Antibody edits against a DUF3572 domain-containing protein

The target, a DUF3572 domain-containing protein from unclassified Rhodobacterales: MVFDLASAEILAIKAIDWIAADNELFEIFLGSSGADLNDVKAGAKDNMFLGSVLDFILMDDDWVKAFCESKSFEFNEPFLARQFLPGGDLPNWT

The starting antibody Fv: VH: QVQLQQSGAELVRPGTSVKISCKASGYTFNALEIGWVKQRPGHGLEWIGDIFSLLDITNYNEKFKGKATLTADTSSSTAYMQLSSLTSEDSAVYFCATNYKGNDYWGQGTTLTVSS VL: DIQMTQSSSSFSVSLGDRTTITCKASEDIGSAYAWFQQKPGNAPRLLISGLSGLQTGVPSRFSGSGSGKDYTLSITSLQTEDVATYYCQQRRSDPWTFGGGTKLEIK

Here is the predicted structure of the unmutated complex.
């Protein structure tokens, strides 16, 4: 369940795993982001990068649905997680 | 077809450690999330934790912190679980599992017997 | 932790009958539930997820329902291959927890 920055980070890390597990989707992600595999590994600890991963998934409702079903998230949680990460709309108050 | 193959049964003494392997096959994975489950008669199923093989990130059930250590080798598509300071309470069948493209895949189970 | 309670540990059912297995969560888990089937000597098999529904290869005689704290697995027209232990699971919050199991037997 996404309710703070830490839970949003976990969701985004699972999103990286979900993308990378699908060879075709991973190629699309790498091509669109300009990242290589080492950039992805380093980016997992970078909240700006985690935000961009969610931006990628949020472009396609079918991807959001498939990701949520695979990783056991409610369908609104990727949107909520994006807002906690840098560049999102939610206040960053703790 | 994705398959998870676990290492064989273990018979060990209390106070020792054991390492159980879980090898994923069926195609080449860039990444794999592997979860681990403990099953004892009369105690049902317990989720131990997850590892994300590409990122080498772990998430543990608090109950198993200090007991279980999860690792992975992405190049061989193999996840490992080490159980330390073994007691009779650790005697169980241990499963690894993953979800790939909406489907669950489970290893065959590894029976661990801790006996004096 | 969210506790999942299956009040019946076992019961006997006639072939061809409809049966239901119930599970109660200690707090609201919404759609974040799953049902597993396990036969002796085998790993658990995911049958139903509240988010994705009936899993590939699972017969349509299996269905899951529920909301809030009360969840059911229904099996219509029970078959011999349905003899197994059934576990519910919550996926709402870590750690994911299972019910104690309900064993189905044939009369």

The site has two main parts. The heavy-chain loops CDR-H1 and CDR-H2 cover a helical face where nonpolar target residues (I13, I16, A20, L37, A44) lie beside the charged K14 and D17. The light chain meets target M1 and a mostly polar stretch, E69 to E74, where a helix runs into a loop.

Residues are numbered sequentially along each chain. All structures and outcomes here are computed, not measured. Each mutant is made from and compared with the template, the best design so far.

1. Heavy-chain N99D changes a CDR-H3 asparagine that rests against target S70 and hydrogen-bonds to it. The mutant ranks worse. Aspartate loses the bond and only grazes S70, while light-chain L51 loses its contact with target E74. The two side chains are similar in shape, so the neutral amide, which can donate a hydrogen bond, probably matters.

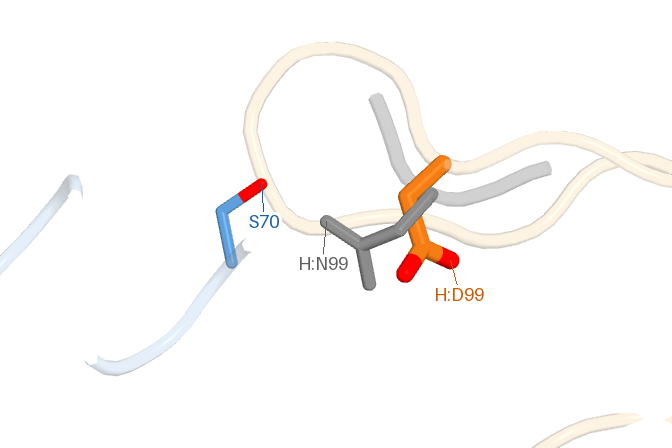
Heavy-chain N99D beside target S70, with the old side chain gray, the new one orange and the target blue. Each close-up shows one of several predicted models, with close polar atoms joined by dashes; the description keeps to bonds found in a majority of the models.

2. Light-chain S31G removes a CDR-L1 side chain that brushes target E74. The edit is expected to reduce affinity. Glycine makes no lasting target contact, and heavy-chain N30 comes off target F26. Even a light polar contact may be useful here, or glycine may loosen the loop.

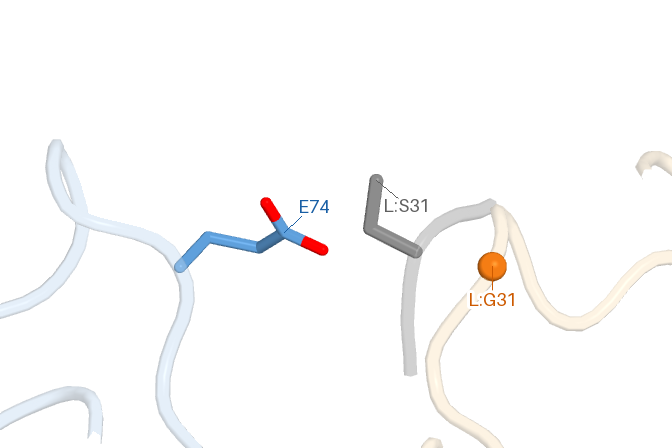
Light-chain S31G with target E74.

3. Heavy-chain E33W replaces a CDR-H1 glutamate that forms a salt bridge with target K71 but lies near the like-charged D17. This mutant ranks far worse. Tryptophan lies against D17, and the bridge disappears, as do the contacts of heavy-chain F52 with target K14 and light-chain W96 with target S72. A new bridge from light-chain D94 to target K14 does not compensate. Lost charge and added bulk probably both contribute.

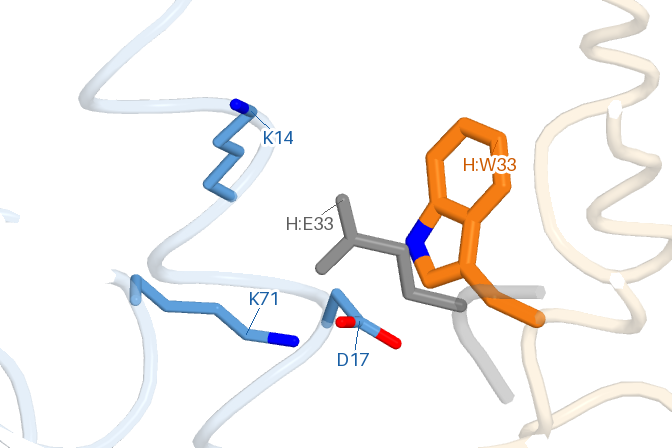
Heavy-chain E33W among target K14, D17 and K71.

4. Heavy-chain L54Y alters a CDR-H2 leucine lying against target L37 and K41. Predicted affinity is about the same, and the template keeps leucine. Tyrosine only skims target V40 and K41. Heavy-chain E33 gains a backbone hydrogen bond with target D17, while heavy-chain N30 leaves target F26, so gains and losses may cancel.

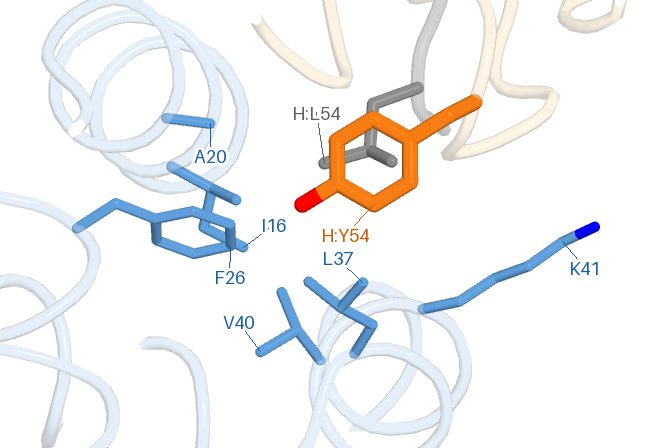
Heavy-chain L54Y with target residues including L37, V40 and K41.

5. Heavy-chain L32A shortens a CDR-H1 residue in only faint contact with target D17. The mutant ranks worse. Alanine grazes target D17 and A21, but heavy-chain A31 and L54 lose their packing against target A20 and K41, respectively. The leucine's shape may support the loop and position other residues.

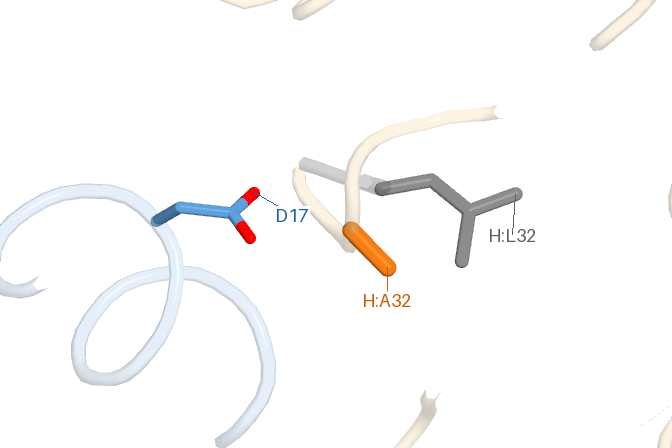
Heavy-chain L32A near target D17.

6. Heavy-chain F29S replaces a CDR-H1 phenylalanine that has no consistent contact with the target. The edit is expected to enhance affinity, and this mutant becomes the template. Serine settles against target A21, although heavy-chain L54 loses contact with target K41. A smaller residue plausibly lets this part of the loop approach the end of the helix.

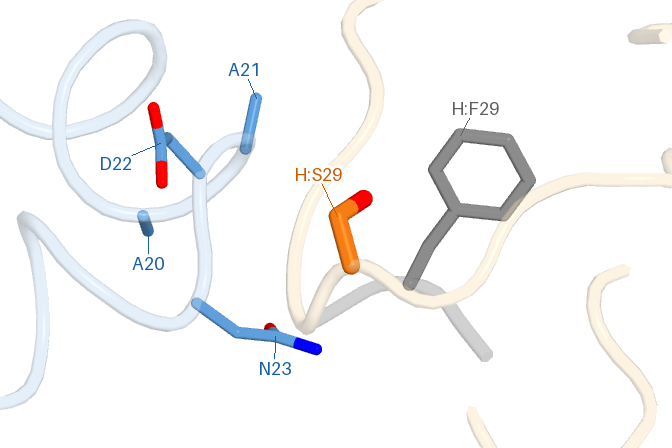
Heavy-chain F29S with target A20, A21, D22 and N23.

7. Heavy-chain A31G removes the methyl group of an alanine resting on target A20. The ranking is essentially unchanged, and the edit is not kept. Glycine gives up that packing and only brushes target D17, which suggests that the small contact contributes little by itself.

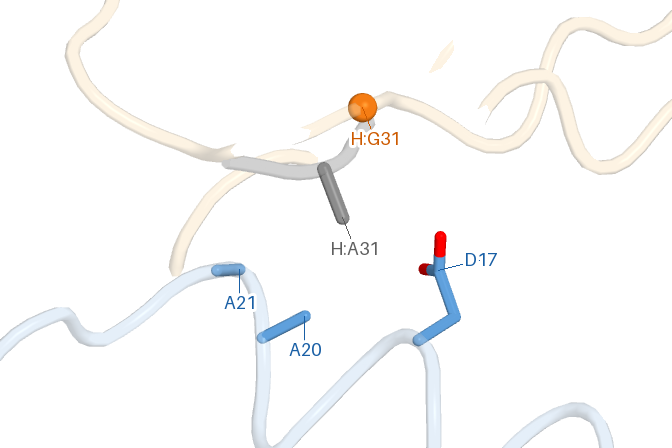
Heavy-chain A31G near target D17, A20 and A21.

8. Light-chain R92Q neutralizes a CDR-L3 arginine that lies against target M1. The mutant ranks level with the template, so arginine stays. Glutamine preserves the packing, and its backbone hydrogen-bonds to that of M1. The contact apparently does not require a positive charge.

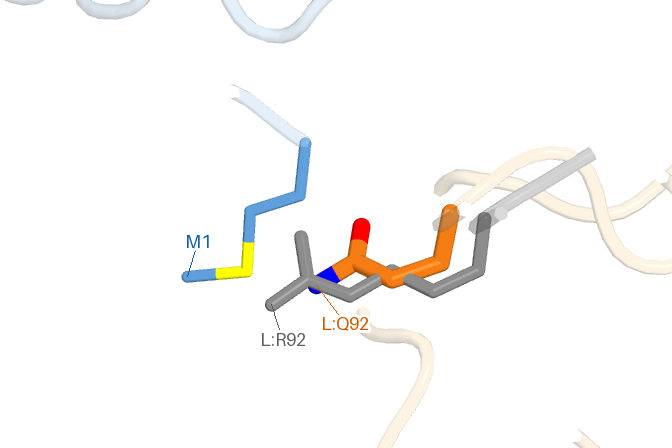
Light-chain R92Q beside target M1.

9. Light-chain R91Y changes the neighboring arginine, which both presses against target S72 and hydrogen-bonds to it. The edit is expected to reduce affinity greatly. Tyrosine scarcely reaches target M1 and S72. Heavy-chain N99 also loses its bond to target S70, and light-chain S52 and W96 come away from target E69 and S72. The rigid ring seems to unsettle this whole side of the interface.

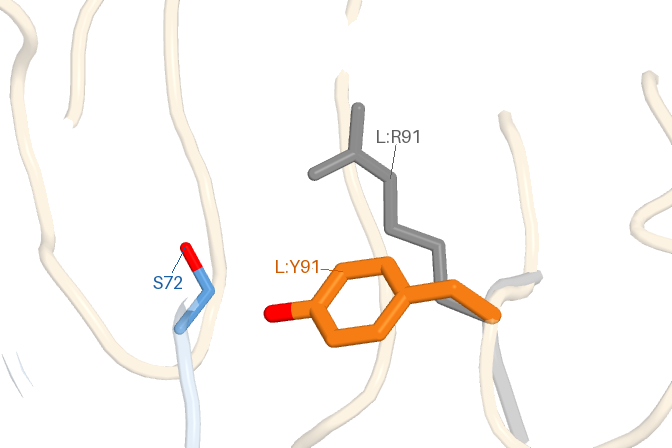
Light-chain R91Y near target S72, with the old binder laid onto the new pose.

10. Heavy-chain F52H replaces a CDR-H2 ring that covers target I13, K14 and D17 in the current template. The mutant ranks worse. Histidine hydrogen-bonds to D17 but packs against that residue alone. Heavy-chain I57 leaves target I13, and heavy-chain E33 loses a salt bridge that this template makes to target K14. Nonpolar coverage appears to be worth more than the new bond and several gained light-chain contacts.

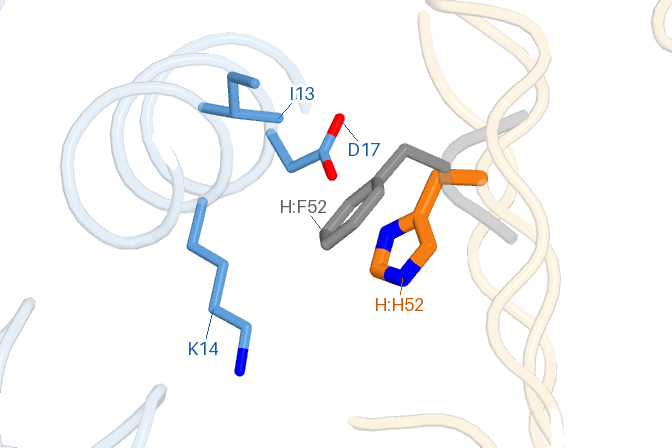
Heavy-chain F52H with target I13, K14 and D17.

11. Heavy-chain L32F enlarges the leucine that grazes target D17. The edit is expected to reduce affinity. Phenylalanine touches D17 just as lightly, so the contacts do not explain the result. Since alanine also ranks worse, the fit of leucine within the antibody may be what counts.

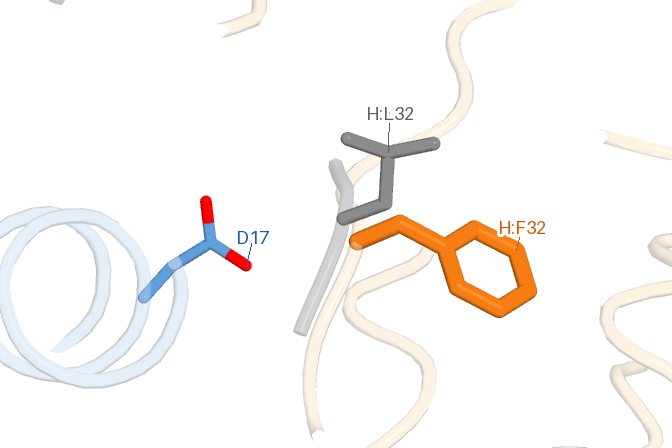
Heavy-chain L32F near target D17.

12. Heavy-chain Y100F removes the hydroxyl from a CDR-H3 tyrosine that now only skims target A21. Predicted affinity hardly changes, and tyrosine is retained. Phenylalanine makes the same slight contact, so the hydroxyl seems dispensable.

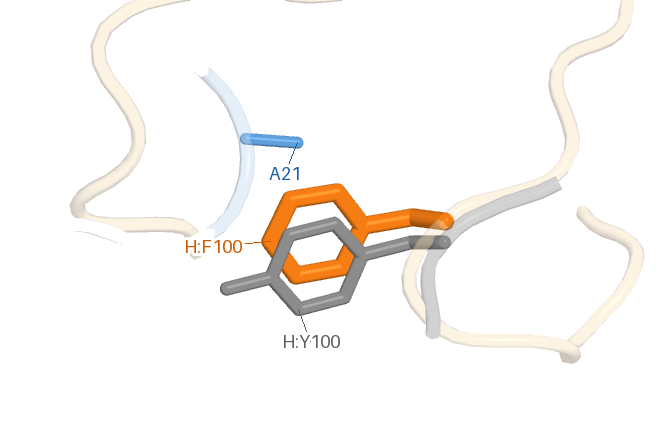
Heavy-chain Y100F beside target A21.

13. Light-chain A32L extends a CDR-L1 alanine that just reaches target E74. The mutant ranks better and becomes the template. Leucine lies across target S72, F73 and E74. Light-chain S31 gains a hydrogen bond to E74, and heavy-chain N99 and light-chain L51 gain packing against target S70 and E69. Filling space beside the target loop probably outweighs the losses, which include the bridge from heavy-chain E33 to target K14.

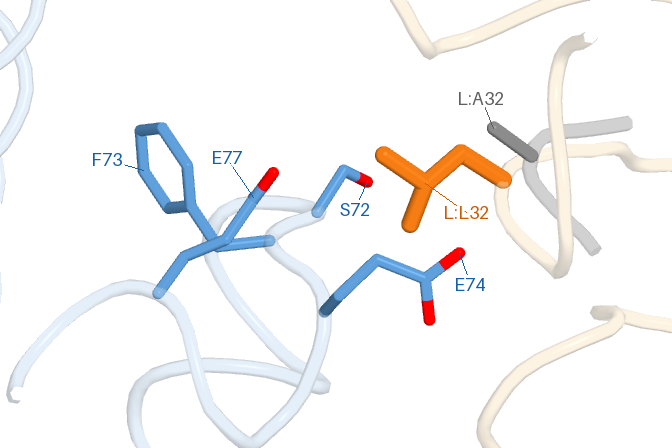
Light-chain A32L with target S72, F73, E74 and E77.

14. Heavy-chain E33L puts a nonpolar side chain in place of the glutamate that still pairs with target K71 near D17. This mutant ranks worse. Leucine only brushes both, and heavy-chain F52 shifts from target K14 to I16. Together with the tryptophan result, this suggests that the salt bridge outweighs any repulsion from D17.

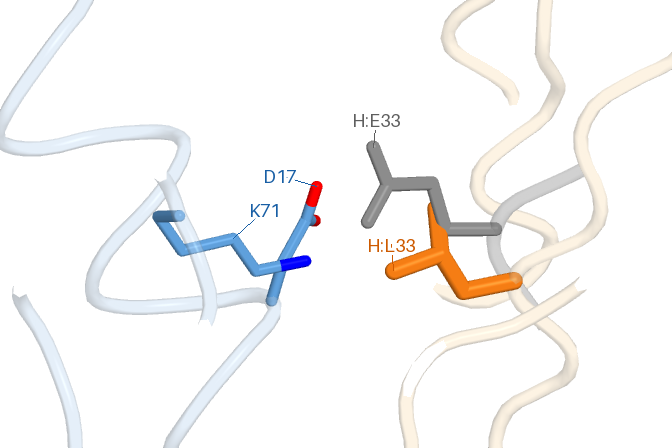
Heavy-chain E33L with target D17 and K71.

15. Light-chain S31N changes a serine that now makes backbone and side-chain hydrogen bonds with target E74. The ranking stays about the same, and serine remains. Asparagine keeps both kinds of bond and adds packing against E74, so either small polar residue appears to serve.

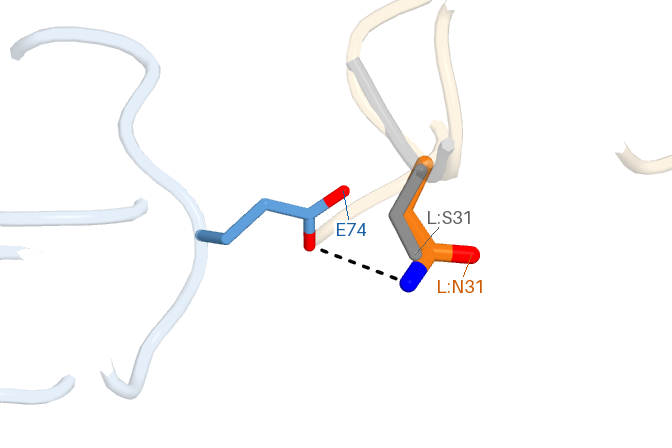
Light-chain S31N beside target E74.

16. Heavy-chain N30L replaces a CDR-H1 asparagine resting against target F26. Little change in affinity is expected, and the template stands. Leucine makes glancing contacts with target A20, N23 and L37. Heavy-chain F52 regains target I13 while light-chain S31 loses a hydrogen bond to target E74, possibly an even trade.

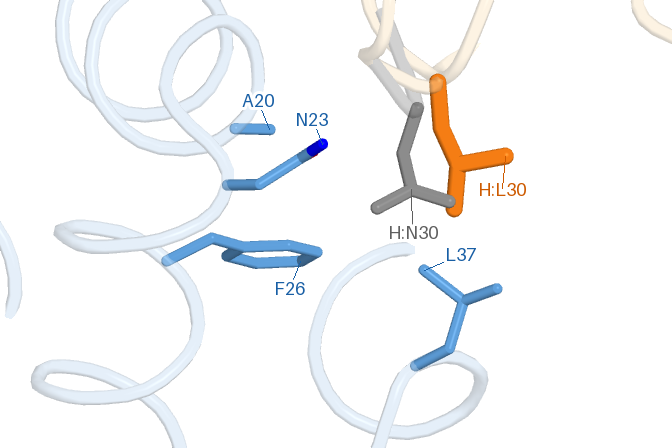
Heavy-chain N30L among target A20, N23, F26 and L37.

17. Heavy-chain F52I exchanges the ring lying against target K14 and D17 for a branched aliphatic side chain. The edit is expected to enhance affinity and is carried forward. Isoleucine keeps both contacts, and heavy-chain E33 recovers its salt bridge to K14. Unlike histidine, isoleucine is wholly nonpolar, and being smaller than phenylalanine it may leave room for the charges to pair.

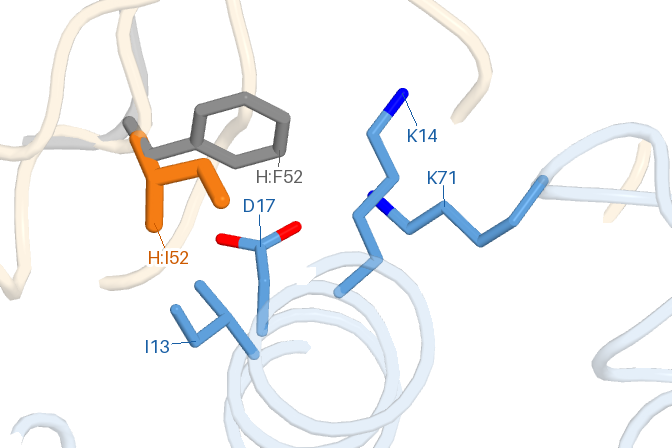
Heavy-chain F52I with target I13, K14, D17 and K71.

The best design combines heavy-chain F29S and F52I with light-chain A32L. It ranks far better than the start, and its interface is predicted with confidence.

Its sequence: VH: QVQLQQSGAELVRPGTSVKISCKASGYTSNALEIGWVKQRPGHGLEWIGDIISLLDITNYNEKFKGKATLTADTSSSTAYMQLSSLTSEDSAVYFCATNYKGNDYWGQGTTLTVSS VL: DIQMTQSSSSFSVSLGDRTTITCKASEDIGSLYAWFQQKPGNAPRLLISGLSGLQTGVPSRFSGSGSGKDYTLSITSLQTEDVATYYCQQRRSDPWTFGGGTKLEIK

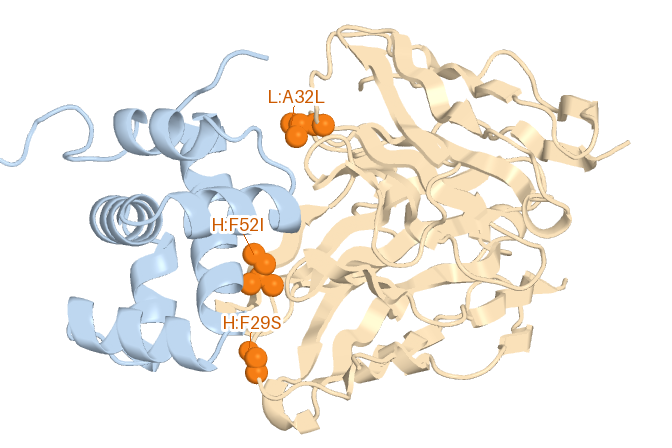
The final complex, with the target pale blue, the binder pale orange and side chains that differ from the start as orange spheres.

On the helical face, the predictions favor a small residue such as serine at heavy-chain position 29, against target A21, and a compact nonpolar one at heavy-chain position 52. They also favor glutamate at heavy-chain position 33, bridging target K14 and K71. Heavy-chain L54, L55 and I57 supply hydrophobic contacts with target L37, I16 and I13, although the latter two positions are untested.

Along target E69 to E74, the predictions favor leucine at light-chain position 32, a small polar residue at light-chain position 31, arginine at light-chain position 91 against target S72, and asparagine at heavy-chain position 99 bonding to target S70.

Heavy-chain positions 30, 31, 54 and 100 and light-chain position 92 each tolerate the one substitution tried. In the heavy chain, the predictions disfavor nonpolar replacements for E33, an acid at position 99, histidine at position 52, and either shrinking or enlarging L32. In the light chain, they disfavor glycine at position 31 and, strongly, tyrosine at position 91.